Reading a minibinder's interface with an Actinophytocola DUF3558 protein

The starting design is a 63-residue minibinder that sets three helices against its target, a DUF3558 domain-containing protein from Actinophytocola.

Target: MLSGCSDEGANPTPASEPAEQTSLVIPEVGRPLEVGADACALLDERQRRELGLPGVVRGDGDGTCDLHRDAQRPDESDYLRIVVFAEGGLADQYAQCGTLDCSRWTTDSIDGYPVIRAADELTAKYRGCKIFLGVSDTSVVTFVDVAVGSGAGGEDCARAERAAGMVLVTLG

Starting binder: MSEYSLVVLLLSAGPKDPLATAKFVLKQLKKLKKDAEDRGDDKAEDYQDMIEIVERRIKRLEQ

Co-folded model of the target and the binder:
């Protein structure tokens, strides 16, 4: 039996700690990846089509890329925002817990890279997803996915996690 | 700006300027609410709900 293929590190963080602030153990990045400032370079046209988000609506000059299902109807189209932060790692994002409600944040991993799922009342209200992907101790790629109308893909983080996996392929 | 764009902006704000972003979003939501009230649009209540969420976030950021 292939016990070595099991995800031994996928057990949940002990959820029984009733901390007044979230007390997460921030996983380390084992093999760092370099990420440039151009978030739109993280997914190519084929990867964007595979996600169902071929339309790029916003330019990438500020480390942000918006990928839409239909770029001609941005207010009626699901979209995924990808943001590159090259001035710190997951620990720097977690430091925001002094000013953000982090009580619903959890950790996970995608293809061996650490992830924080930053659920809060906004993601709940808008059927959305926010994840931080730790690509190095100094760089994080953030995915924000908000469902518009009857759209799917933000609610359970599935689309954001697929995008994160594709970004890791690009960077790898 | 649409309500969804404001949500995405707020969720994607980095650690550099989260207070300024939240204040901008609050200002835009108040405009959306006023426009909805002027039309008699029940969506004004939805905007008020988000205004309250953003006001709580601003309060935490100012501590």
């Amino acid at each position: 039996m292939l016990s070595g293929c099991s995800d031994e590190g996928a057990n949940p963080t002990p959820a029984s700690e009733p901390a007044e602030q979230t007390s997460l153990v921030i996983p380390e990045v084992g093999r760092p990846l370099e990420v440039g400032a151009d978030a739109c370079a993280l997914l190519d046209e084929r990867q964007r089509r595979e996600l169902g988000l071929p339309g790029v609506v916003r330019g990438d000059g500020d480390g942000t890329c918006d990928l839409h299902r239909d770029a001609q109807r941005p207010d009626e189209s699901d979209y995924l925002r990808i943001v590159v932060f090259a001035e710190g790692g997951l620990a720097d994002q977690y430091a925001q817990c002094g000013t953000l409600d982090c009580s619903r944040w959890t950790t996970d991993s995608i293809d061996g890279y650490p992830v924080i799922r930053a659920a809060d009342e906004l993601t709940a209200k808008y059927r959305g997803c926010k994840i931080f992907l730790g690509v190095s101790d100094t760089s994080v790629v953030t995915f924000v996915d908000v469902a518009v109308g009857s759209g799917a893909g933000g609610e359970d983080c599935a689309r954001a996690e697929r995008a994160a996996g594709m970004v890791l392929v690009t960077l790898g | 700006m649409s309500e969804y764009s404001l949500v995405v902006l707020l969720l994607s704000a980095g650690p550099k300027d989260p207070l300024a972003t939240a204040k901008f979003v609050l200002k835009q939501l108040k405009k959306l609410k006023k426009d909805a009230e002027d039309r008699g649009d029940d969506k004004a209540e939805d905007y008020q709900d988000m205004i309250e969420i953003v006001e709580r976030r601003i309060k935490r950021l100012e501590q």

Binder helix 1 lies across the target's strands (Y79, R81, K130, V144, V146) and touches its helical residues L122, T123 and Y126. Helix 2 reaches the target's F85, E87 and Q96, while helix 3 meets its T99, L100, D120, E121, L122 and Y126. All structures and binding outcomes here are computer predictions, not measurements. Each candidate is made from, and compared with, the best design so far, called the parent.

1. Q: What do S12E, P15L and L61D do to the complex's predicted strength? A: They weaken it greatly. E12 forms a salt bridge with target R81, but L15 loses proline's packing on target F85 and Q96, and D61 only grazes target T99. The lost packing may outweigh the new charge pair.

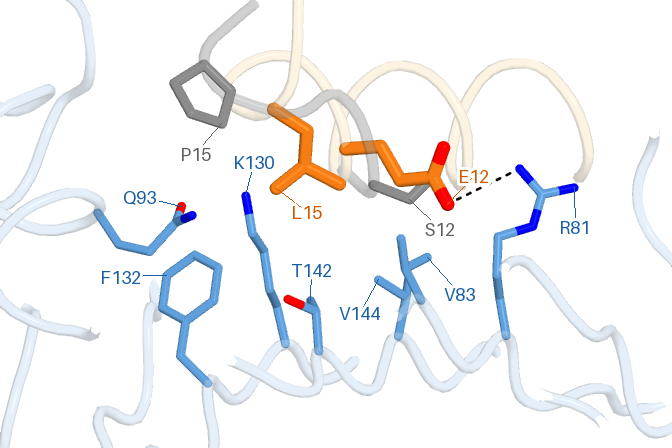
S12E and P15L near target R81, V83 and Q93, with old side chains gray, new ones orange and target residues blue. Throughout, dashed lines are the polar contacts of just the one model drawn; some don't hold up in repeat predictions, and the text doesn't count them.

2. Q: Do Y4F and R57V weaken or strengthen predicted binding? A: Neither, so the parent stays. F4 still rests on target Y126 and V148, and V57 gives up the salt bridge to target D120. Tyrosine's hydroxyl and that bridge both seem dispensable.

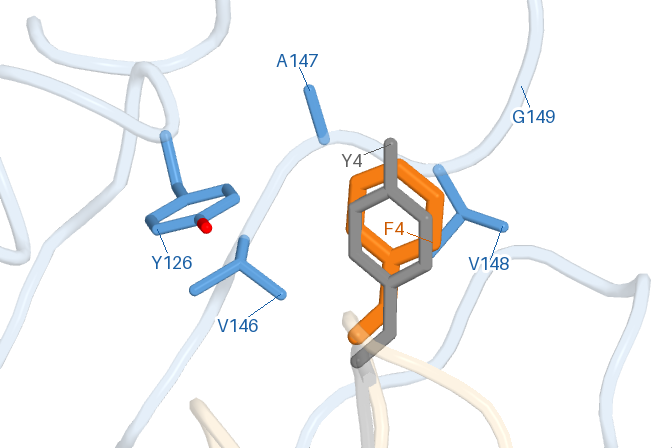
Y4F beside target Y126, V146 and V148.

3. Q: With L10G, S12R, A13K and R56Y, is the predicted binder better, worse or equivalent? A: Far worse, with no reliable placement on the target. Glycine removes the side chain touching target L122, and R12 could repel target R81, but neither explanation is tested alone.

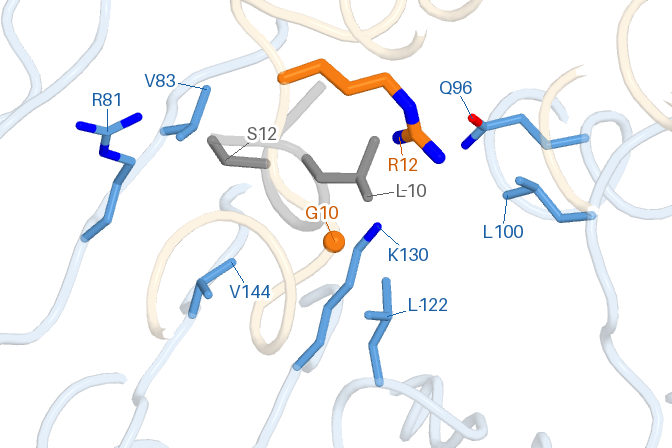
S12R and L10G, overlaid on the parent's pose, near target R81 and L122.

4. Q: True or false: L10V, P15M, R56G and L61I change predicted binding very little? A: True, and the parent stays. V10 still meets target L122, and M15 covers target F85 and Q96, so these patches seem to accept other nonpolar shapes. G56 drops the salt bridge to target E121 without evident net cost.

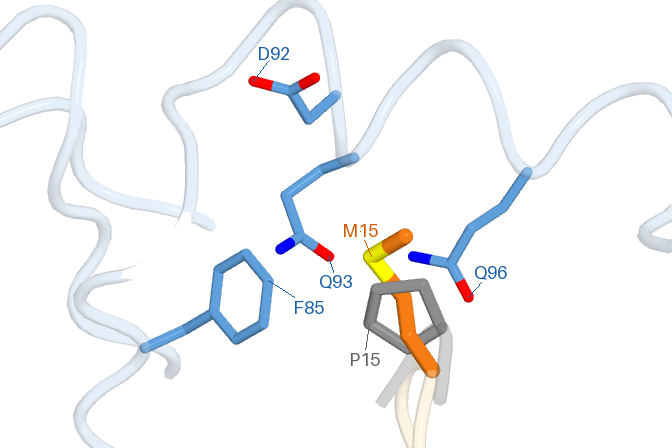
P15M beside target F85 and Q96.

5. Q: Do S5D and V7A make the modelled association less stable? A: No, it becomes more stable, and this candidate becomes the parent. Serine scarcely reaches the target, whereas D5 hydrogen-bonds to its Y79, despite the like charge of its D75 nearby. The smaller A7 still touches target Y126. Either replacement could be responsible.

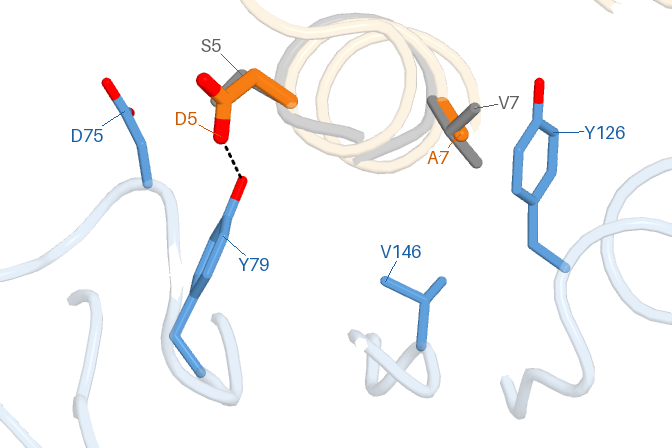
V7A and S5D with target D75, Y79 and Y126.

6. Q: What do E3L, D46G and D49E do to the complex's predicted strength? A: They weaken it sharply. L3 packs on target Y126 but cannot hydrogen-bond to it, and glycine may loosen helix 3. A new salt bridge from E49 to target K125 does not rescue the candidate.

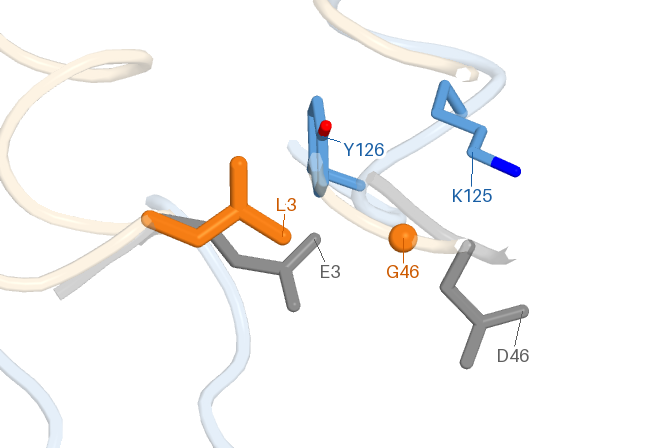
E3L and D46G near target K125 and Y126.

7. Q: Do D5S, G14A and R56Q weaken or strengthen predicted binding? A: They weaken it. S5 hydrogen-bonds to target D75 instead of Y79, and Q56 loses target E121. Since candidate 4 tolerates losing that bridge, position 5 is the likelier cause.

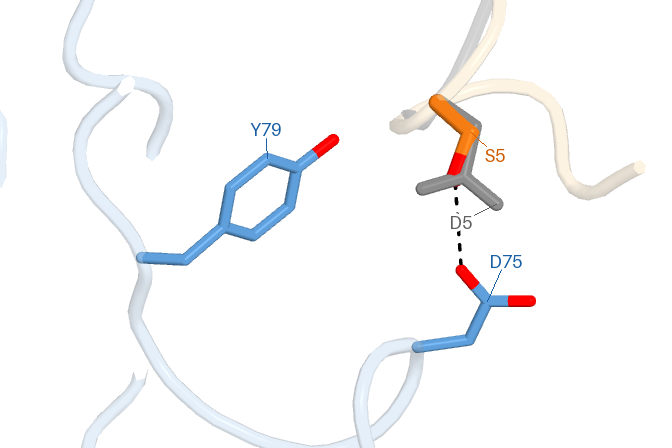
D5S with target D75 and Y79.

8. Q: Do K16Y and I53W give a better, worse or equivalent predicted binder? A: A much worse one. Y16 trades the salt bridge to target E87 for packing on target F85. W53 hydrogen-bonds to target E121, while binder R56 loses its bridge there, perhaps crowded by the large ring.

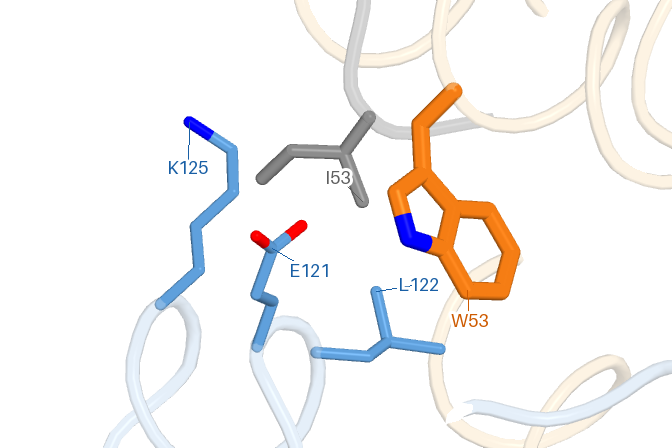
I53W among target E121, L122 and K125.

9. Q: True or false: E3I, P15G and M50F leave predicted binding nearly unchanged? A: False; it deteriorates badly. F50 adds contact with target L122, but I3 loses the hydrogen bond to target Y126 and G15 hardly reaches target F85. Both losses echo earlier candidates.

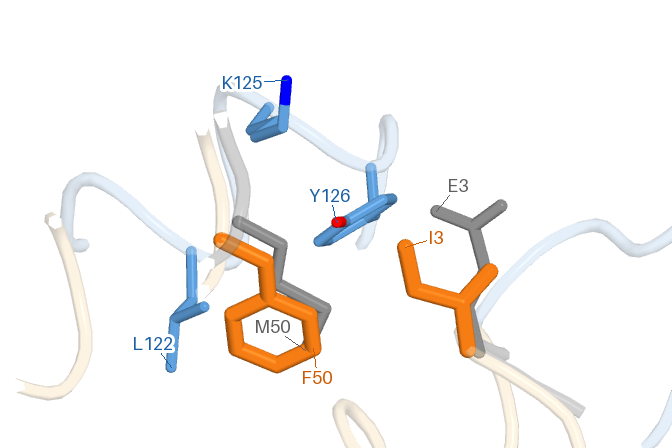
M50F and E3I near target L122 and Y126.

10. Q: Do L11N and I53V make the modelled association less stable? A: Yes, far less, and no dependable pose emerges. The parent's L11 nestles among target L122, T123, K130 and V144. Polar asparagine probably suits that largely greasy pocket poorly, though the shorter V53 may contribute.

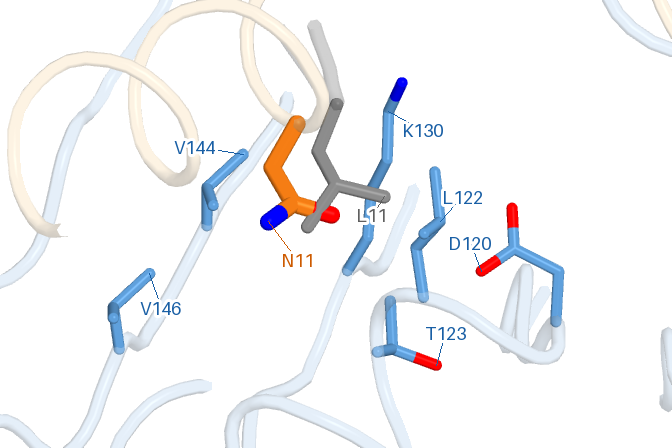
L11N among target L122, T123, K130 and V144.

11. Q: What do E3Q and G14P do to the complex's predicted strength? A: Nothing notable, so neither is kept. Q3 preserves the hydrogen bond to target Y126, suggesting that this contact needs polarity but no charge. P14 makes no lasting target contact.

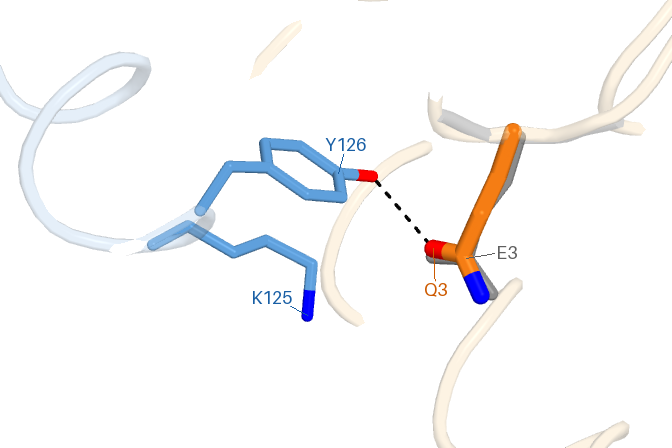
E3Q beside target K125 and Y126.

12. Q: Do E3Q, D17E and R57I weaken or strengthen predicted binding? A: They strengthen it, and all three carry forward. Q3 holds target Y126, E17 stays off the interface, and I57 loses target D120. Binder D46 gains a salt bridge to target K125, but it does so in candidate 11 too, so the contacts leave this improvement unexplained.

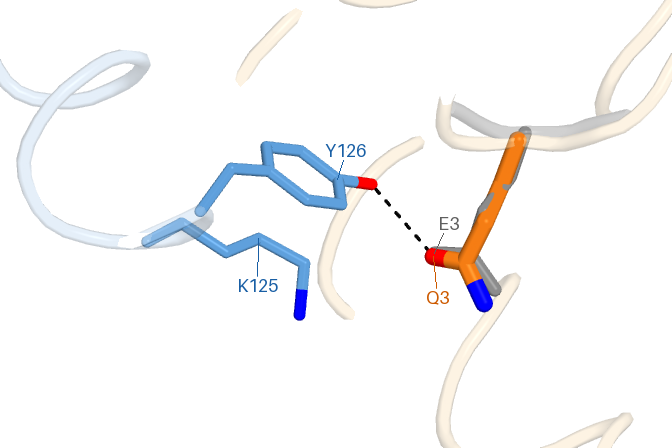
E3Q with target K125 and Y126.

13. Q: With P18E, K33H, M50A and I57R, is the predicted binder better, worse or equivalent? A: Better, making this the new parent. R57 restores the bridge to target D120, though it sits near positive target K130. A50 keeps target K125 while releasing Y126, E18 just brushes the target, and H33 makes no steady contact. No single replacement can claim the gain.

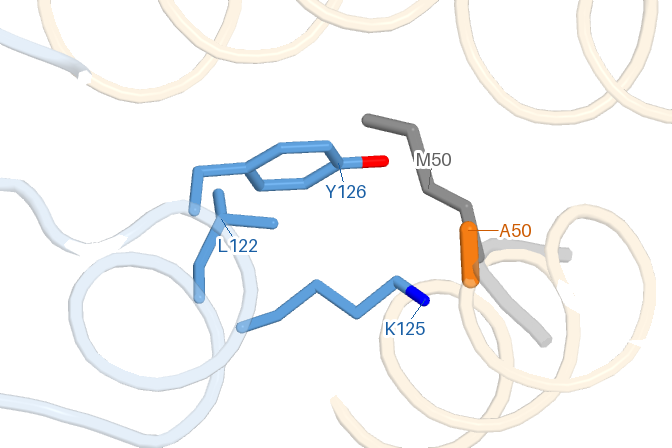
M50A near target L122, K125 and Y126.

14. Q: True or false: D5A and I53L barely alter predicted binding? A: False; it deteriorates. A5 touches target Y79 without hydrogen-bonding to it, and L53 loses target L122. As in candidate 7, the decline accompanies removal of the aspartate.

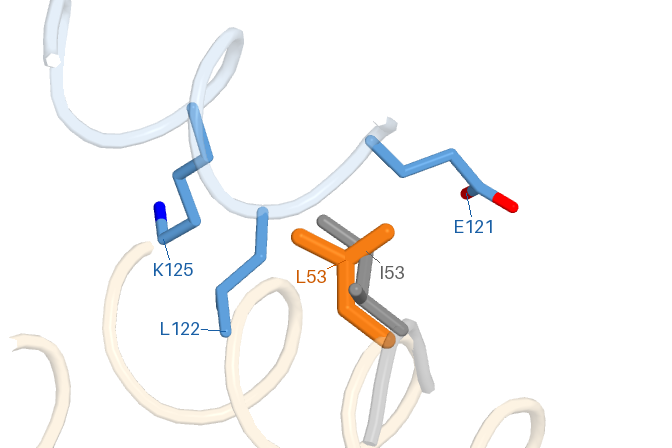
I53L beside target E121, L122 and K125.

15. Q: Do L11Y, K16Q, R57M and R60Y make the modelled association less stable? A: Yes, drastically, leaving no credible pose. Tyrosine may overfill the pocket around L11. The other replacements remove side chains that reach target E87, D120 and D101, so the blame may be shared.

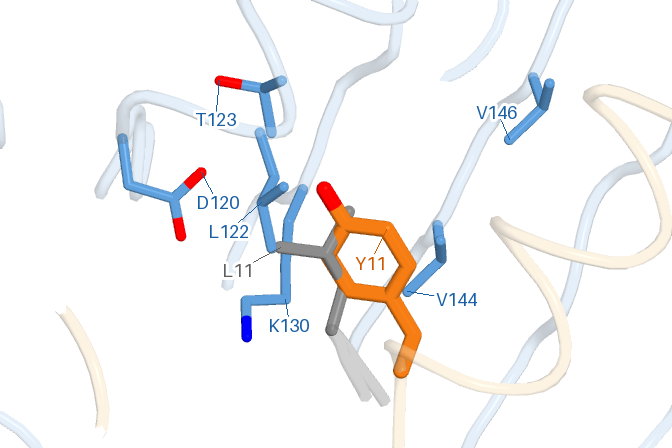
L11Y among target L122, T123, K130 and V144.

16. Q: What do Q3L and V8A do to the complex's predicted strength? A: They weaken it. Leucine again forfeits the hydrogen bond to target Y126. V8 spans target Y79, R81, V144 and V146, whereas A8 reaches only Y79, probably leaving that surface underfilled.

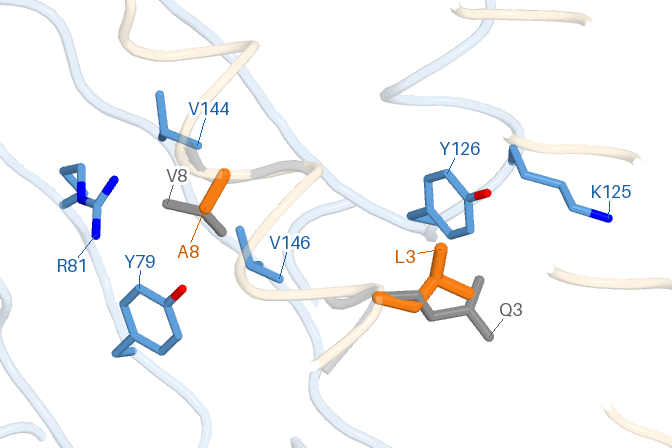
V8A and Q3L near target Y79, R81, Y126, V144 and V146.

17. Q: Do K16R, R56H and L61I weaken or strengthen predicted binding? A: Neither, and the parent remains. H56 hydrogen-bonds to target E121 in place of the salt bridge, and I61 still rests on target L100. R16 only skims target E87, suggesting that a tight bridge there is optional.

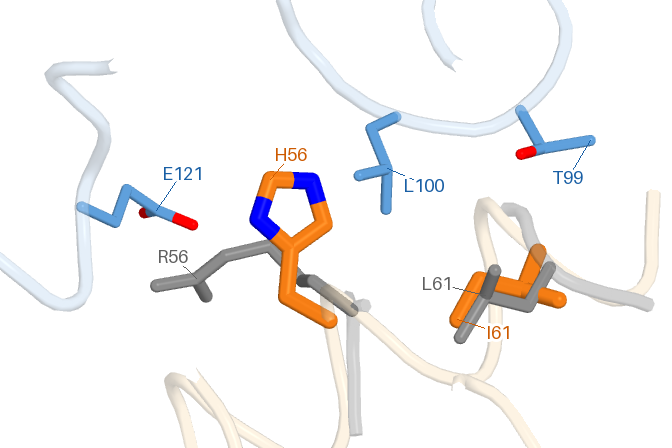
L61I and R56H near target T99, L100 and E121.

18. Q: Do Q3E, Y4P, L10F and L11Y give a better, worse or equivalent predicted binder? A: A far worse one, with no trustworthy pose. Proline removes the ring lying on target Y126 and V148 and may distort helix 1, while two aromatics could crowd target L122. L11 is again replaced, though never alone.

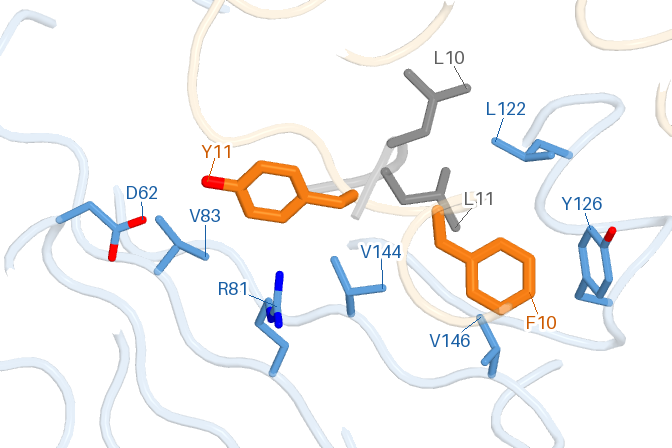
L10F and L11Y, overlaid on the parent's pose, near target L122, Y126 and V144.

The best design overall is candidate 13, with a confidently modelled interface and far better predicted binding than the start. It carries E3Q, S5D, V7A, D17E, P18E, K33H and M50A, with arginine restored at 57.

Final binder: MSQYDLAVLLLSAGPKEELATAKFVLKQLKKLHKDAEDRGDDKAEDYQDAIEIVERRIKRLEQ

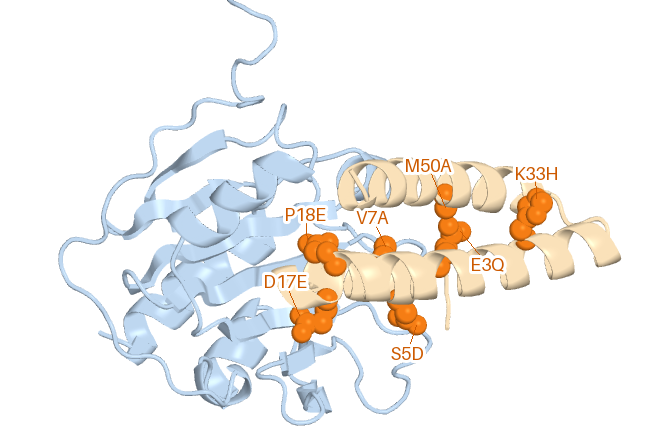
The final complex, with the target pale blue, the binder pale orange and side chains that differ from the start as orange spheres.

What does this target want? Because replacements come in groups, the lessons are inferences. The predictions favor a nonpolar core on binder helix 1: leucine at 11 in the pocket by target L122 and V144, valine at 8 on the strands, and leucine or valine at 10. Around it, they favor an aromatic ring at 4, glutamine or glutamate at 3 to hydrogen-bond with target Y126, and aspartate at 5 for target Y79. Proline or methionine suits 15, isoleucine suits 53, and alanine suffices at 7 and 50. The salt bridges from 16, 56 and 57 look negotiable.

The predictions argue against polar or bulky residues at 11, nonpolar ones at 3, shrinking 8, tryptophan at 53, and trading established packing for a new charge pair.